The starting design was a 68-residue minibinder directed at a SnoaL-like domain-containing protein from Tilletia. All structures and binding effects described here were predicted by computation, and none was measured experimentally.

Target sequence: MASTIGATSFSALSPRTSTLIQEAQALFQAKFDPAIFARHWNPNPTFVDPIAYATGMREVMAQWKGMTVFSESKTLEWKLTKDEPDRIEWEQKQFYKTALFSKTMESTVVLELDSEGRIKHFEDRWNHKPISNGITYPLRRLNALVMPFLTRPPPPSSL

Starting design: MDLDFEDMFRRFLDLLDDDDDDDDDDRRRRSKLAFQFFFYAAQYAFDNNNEKEMIAALILYGAYVASR

Backbone model:
């Protein structure tokens, strides 16, 4: 486990850690697939970044389905920084592109896992900064509450 | 290409002013553009440690969604 810290390829990782990171990368790359949530997410998860605080599977899937608005979303680089039974972390550089503009964001991704190894909490820490729940929290909750009406993810009962 | 927050804000305001949305495809296209601008503006404000611009981006997007 500790010997895989710093890995940048999946062949150095356990099957569990490799699968979870590859599925997360698929979501970051706008390859929305509800089967990912059925397989390896807790049925009552959370997702947080600086613009969203999503609770429950419907809100979480809506955030990830929202990624499909980009013409390109690509993980350029990644490096494992923690791999424990209840917690996986990696650093990544994510490229987001539309026809009009592009942006690269460096972040630390944190997965907190439940006792069955499913994702119960997912953080995307932009610029590697811990997520703050200060004055922006109500606005981040509002974003997460309304996104399902815009992206219309599959209902959680269909998983 | 690297737009600053004021350019993103102006482009977002242009989306609000163009509210002829009788067509569902135009409505979907404008919603997609609005989120793209919001996402970019928020990340740009975050990179610059500009909490005022981050809050402004969040409020403006919330207002757009509420007007839909």

Binder helix 2 made most of the contacts. Its Phe39 lay against target Ile51, Phe70, Tyr96 and Trp126, its Phe46 against Pro50 and Trp126, and its Asp47 formed a salt bridge with Lys103. Helix 3 rested on target Leu139, Val146 and Leu150, while the binder's N-terminal region met Phe101. Each step modified the running best, initially this design, and was compared with it.

## Step 1

M1I/D47S/E51K/V65F decreased predicted affinity. In helix 2, Ser47 kept a hydrogen bond to target Lys103 but gave up the salt bridge and the bond to Asn127, a plausible cost. Binder Phe65 retained target Leu150 but lost Val146.

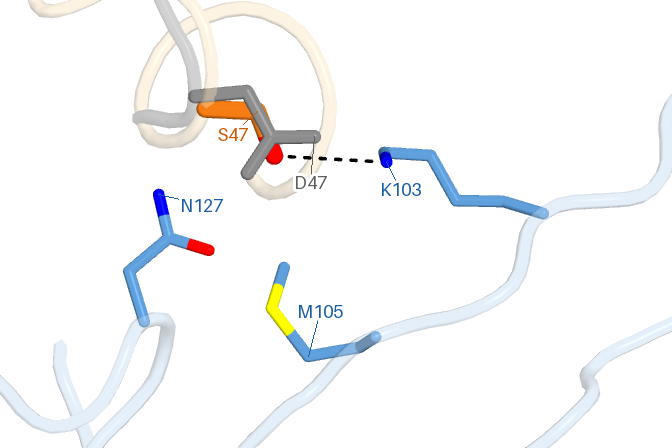
D47S near target Lys103, Met105 and Asn127, with the old side chain gray, the new one orange and target residues blue. Dashes in these pictures mark polar contacts in a single prediction; some don't hold up in repeat predictions, and the text doesn't count them.

## Step 2

L3F/Q36N/Y44W/F46Y was predicted to destabilize the complex severely. The variant could not be placed reliably, so the effects on earlier contacts, including binder Gln36 with target Val69 and binder Phe46 with target Trp126, remained unknown.

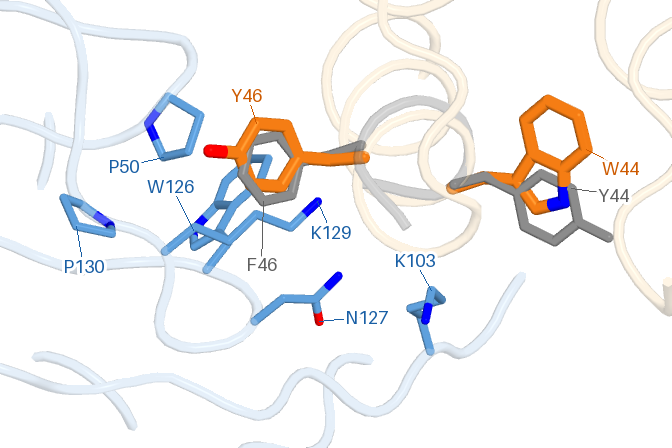
F46Y/Y44W near target Pro50, Lys103 and Trp126.

## Step 3

Q36I alone was inferior by the score and left the binding mode uncertain. Binder Gln36 had hydrogen-bonded to the backbone of target Val69. Isoleucine's side chain cannot do so, which may have mattered in this background.

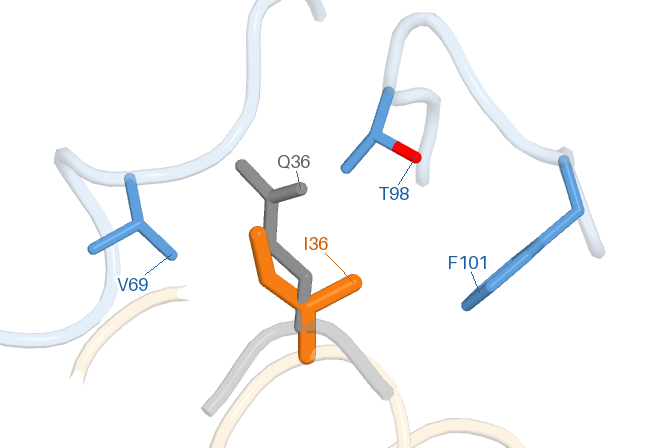
Q36I near target Val69, Thr98 and Phe101.

## Step 4

F46W increased predicted affinity and became the running best. Like phenylalanine, binder Trp46 covered target Pro50, Trp126 and Lys129, but it also reached Ile131 and hydrogen-bonded to Lys129 and the Trp126 backbone. The larger ring and its NH donor apparently outweighed the loss of binder Asp47's bond to target Asn127.

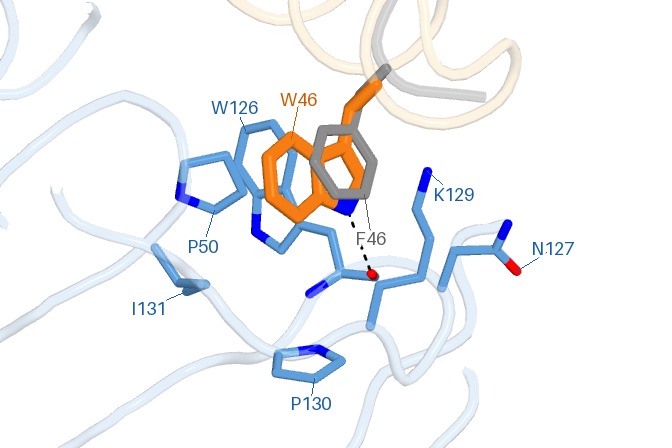
F46W near target Pro50, Trp126, Lys129 and Ile131.

## Step 5

M1E/D2L/F35D/F39Y was predicted to diminish binding sharply, and no dependable pose emerged. Binder Phe35 had lain against target Val69 and Met147, a greasy surface probably unsuited to aspartate, although that substitution was not tested alone.

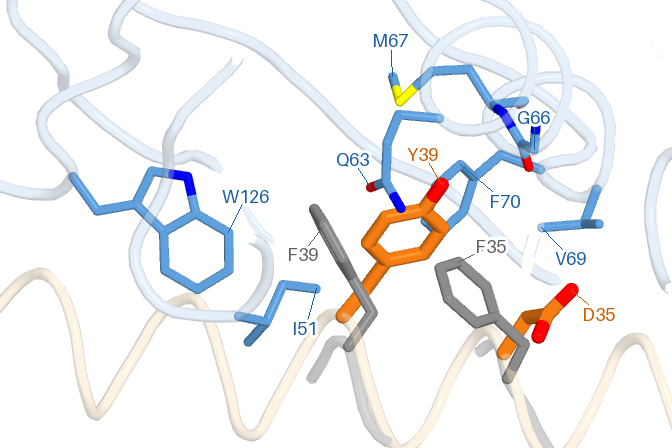
F39Y/F35D, laid onto the earlier design's pose, near target Ile51, Val69 and Phe70.

## Step 6

R11L/L33F/E51L/Y61L was far inferior by the score. Binder Phe33 kept leucine's contact with target Leu100, while Leu51 only grazed target Ile135 and binder Trp46 lost target Ile131. These modest shifts did not explain so large a decline.

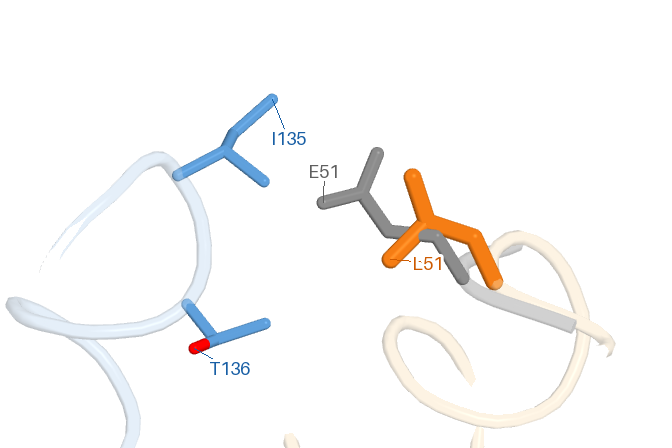
E51L near target Ile135 and Thr136.

## Step 7

With F37R/F39Y/E51D/V65I, predicted affinity fell steeply and the binder's position became uncertain. Charged Arg37 replaced a ring that had rested on target Leu100, a possible mismatch that could not be separated from the other substitutions.

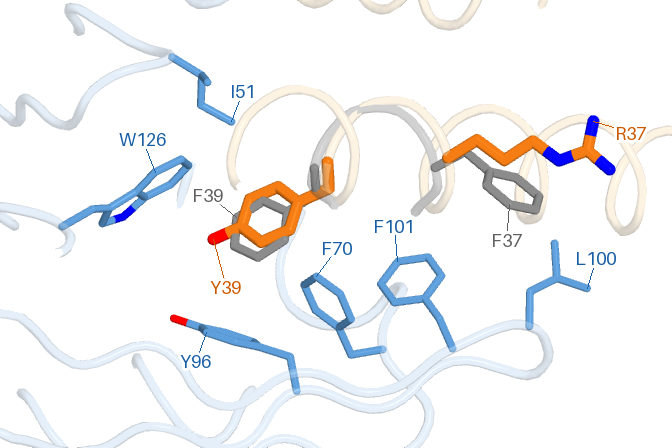
F39Y/F37R near target Phe70, Tyr96, Leu100 and Phe101.

## Step 8

Q43M/I59T/G62N was predicted to stabilize the complex and was carried forward. Binder Met43 kept glutamine's contacts with target Lys103, Met105 and Trp126 and added Tyr96, suggesting that a flexible nonpolar chain suited these strands. In helix 3, Thr59 largely withdrew from target Leu139, but Asn62 hydrogen-bonded to that residue's backbone and met Leu142, where glycine had made no lasting contact. Either gain could have contributed.

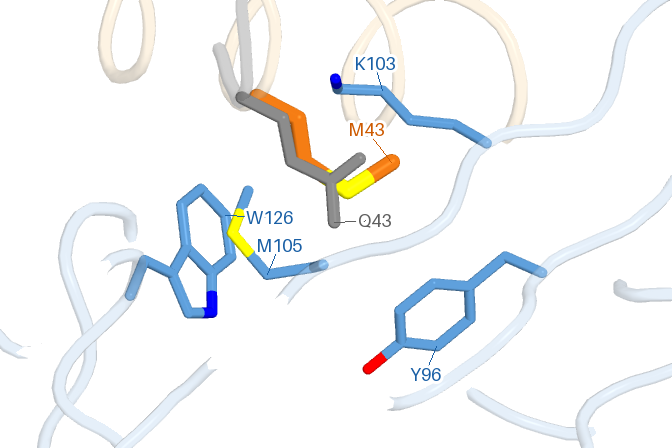
Q43M near target Tyr96, Lys103, Met105 and Trp126.

## Step 9

F35Y/Y40F/M43Q/W46Y left predicted affinity essentially unchanged and was not retained. Binder Gln43 lost target Tyr96, and Tyr46 lacked tryptophan's hydrogen bonds. Binder Phe40 spread onto target Phe70, Tyr96 and Thr98, perhaps compensating.

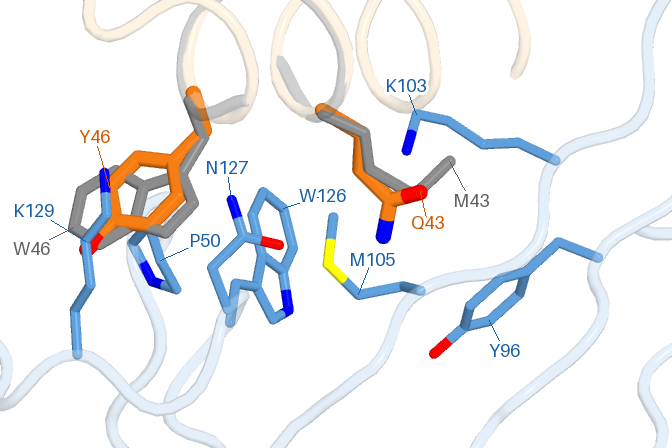
W46Y/M43Q near target Pro50, Tyr96 and Trp126.

## Step 10

L15A/L33V/A42R/L58W was predicted to destabilize the complex greatly and gave no trustworthy arrangement. Binder Ala42 had sat against target Trp126, and Leu58 among target Ile51, Thr136, Leu139 and Arg140. Much larger side chains may have crowded these sites.

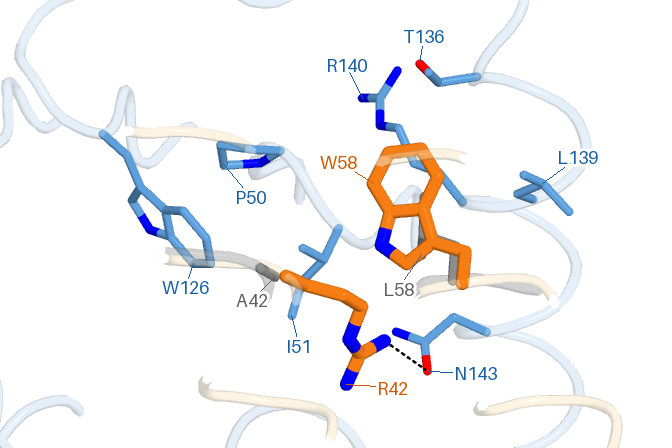
L58W/A42R near target Ile51, Trp126 and Leu139.

## Step 11

Predicted affinity decreased with Y40F/W46Q/N49G/V65A. Binder Gln46 still bonded to the target Trp126 backbone but no longer covered Pro50 or Lys129, suggesting that a hydrogen bond could not replace a ring. Binder Gly49 lost the bond to target Lys129, and Ala65 lost target Leu150, although Phe40 again broadened its contacts.

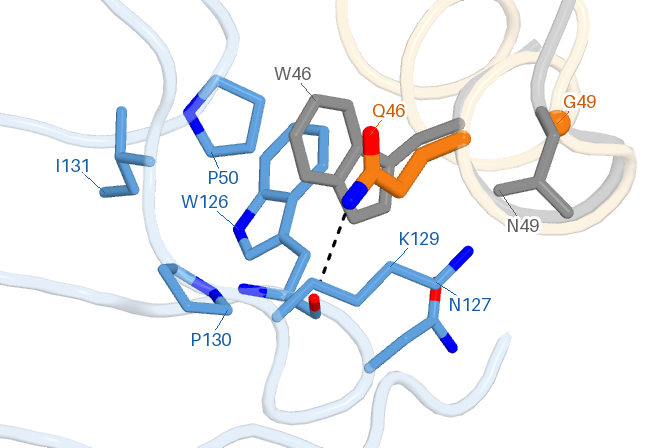
W46Q/N49G near target Pro50, Trp126 and Lys129.

## Step 12

K32W/F38V/F39I was inferior by the score. Binder Val38 no longer reached target Ile51, while Ile39 kept Phe70 and gained Phe101 but lost Ile51, Tyr96 and Trp126. The smaller branched side chains probably underfilled this largely aromatic patch, despite a new contact between binder Trp32 and target Leu150.

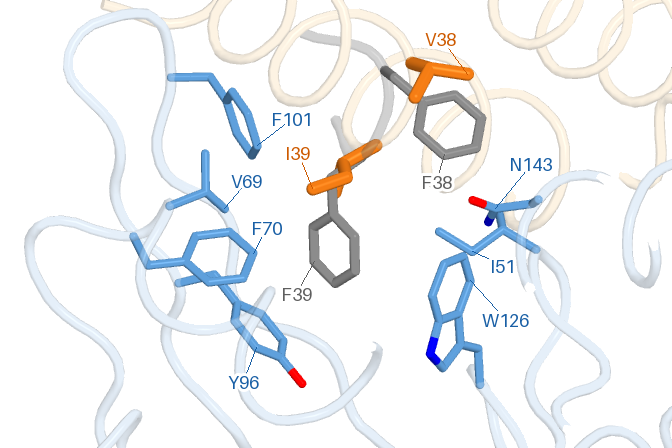
F39I/F38V near target Ile51, Phe70, Tyr96 and Trp126.

## Step 13

M1G had no appreciable effect on predicted binding, and the running best stood. Neither residue at the binder's N-terminus engaged the target consistently.

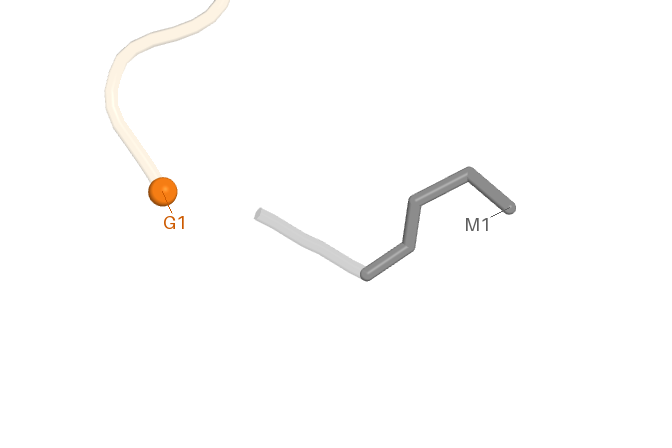
M1G, with the old binder laid onto the new pose and no target residue close enough to draw.

## Step 14

Y40F/M43H/M54W/T59Y was predicted to diminish binding markedly. Binder His43 lost target Tyr96, and Asp47 lost its bond to target Asn127. However, Phe40 gained contacts and Trp54 bonded to the target Pro50 backbone, so the contacts explained the decline poorly.

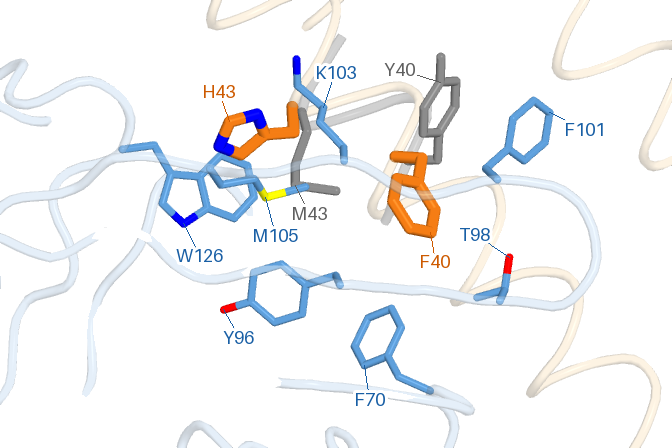
Y40F/M43H near target Tyr96, Lys103 and Trp126.

## Step 15

Y61F was comparable to the running best by the score and was not kept. The helix 3 ring settled onto target Met147, which tyrosine had only brushed, while binder Leu58 lost target Thr136 and Arg140. The hydroxyl appeared dispensable.

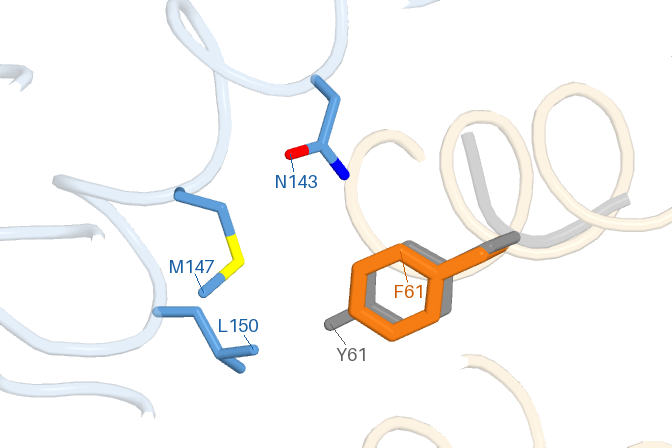
Y61F near target Asn143, Met147 and Leu150.

## Step 16

M43R/D47R/I55Q/R68V greatly decreased predicted affinity, leaving no credible pose. Binder Met43 and Asp47 had both contacted target Lys103, so two arginines there plausibly replaced a salt bridge with repulsion. Binder Gln55 also removed a nonpolar partner of target Ile135 and Leu139.

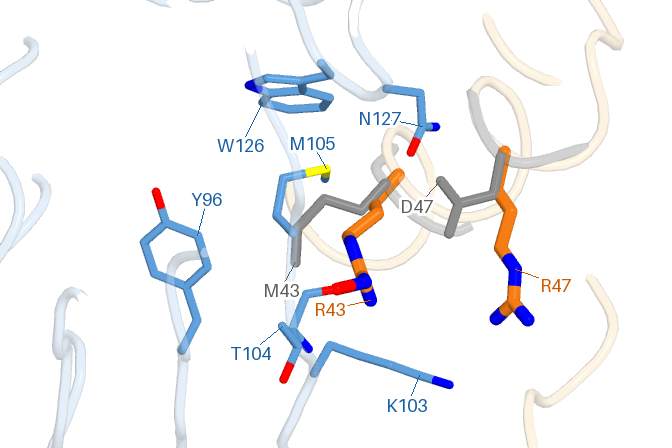
M43R/D47R near target Lys103, Trp126 and Asn127.

## Step 17

Q36I/F39Y/W46H/E51I was predicted to boost binding and became the running best. Binder His46 preserved ring packing on target Pro50 and Trp126, exchanging tryptophan's hydrogen bonds for one to Asn127. Binder Ile51 kept target Ile135 and added Thr136, and Tyr39 retained phenylalanine's partners.

Binder Ile36 lay on target Val69 and Thr98 without the former hydrogen bond. Since Q36I alone had been inferior, either its effect depended on context or the other substitutions outweighed it.

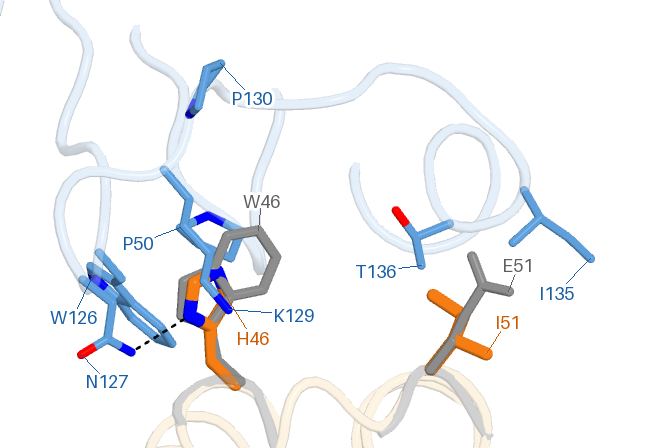
W46H/E51I near target Trp126, Asn127, Ile135 and Thr136.

## Step 18

K32R/M43Q/Y44F/I55L was far inferior by the score and could not be positioned with confidence. Binder Met43 had spanned target Tyr96, Lys103, Met105 and Trp126, but glutamine had been tolerated there earlier, so the cause remained unclear.

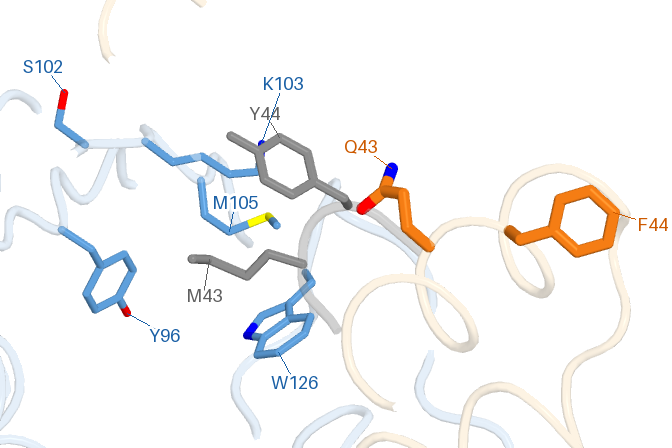
M43Q/Y44F, laid onto the earlier design's pose, near target Tyr96, Lys103 and Trp126.

## Step 19

M1G/L33E/F35Y/Y39F increased predicted affinity and was carried forward. Binder Tyr35 still met target Val69 and Met147, the restored Phe39 kept the same partners as tyrosine, and Gly1 and Glu33 stayed clear of the target. These unchanged contacts did not account for the gain.

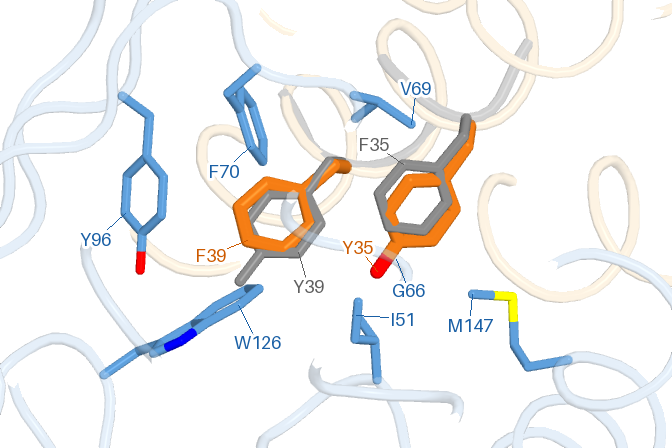
Y39F/F35Y near target Val69, Phe70, Trp126 and Met147.

## Final design and interface requirements

The best design overall came from step 19 and carried M1G/L33E/F35Y/Q36I/Q43M/F46H/E51I/I59T/G62N relative to the start. It was far superior to the starting design by the score, with a confidently modelled interface.

Final design: GDLDFEDMFRRFLDLLDDDDDDDDDDRRRRSKEAYIFFFYAAMYAHDNNNIKEMIAALTLYNAYVASR

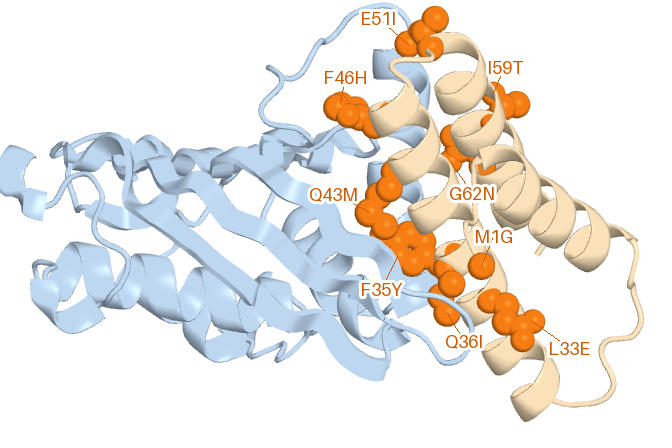
The whole final complex, with the target pale blue, the binder pale orange and side chains that differ from the start as orange spheres.

The predictions favored an aromatic-rich helix 2, with rings at binder position 35 against target Val69 and Met147, at 38 and 39 over the patch formed by target Ile51, Phe70, Tyr96 and Trp126, and at 40 beside target Phe101. At binder position 46 they favored a ring able to hydrogen-bond near target Trp126 and Asn127, with tryptophan providing the only gain traced to a single substitution. The best design paired these with a small Ala42, a nonpolar Met43 and an acidic Asp47 facing target Lys103. In helix 3, aliphatic residues at 51, 55, 58 and 65 covered the target surface from Ile135 to Leu150, and Asn62 bonded to the target Leu139 backbone.

The predictions disfavored variants that placed charge at binder positions 35 or 37, arginine opposite target Lys103, smaller side chains at 38 and 39, or bulk at 42 and 58. Because these substitutions were made in groups, their individual costs remained inferences.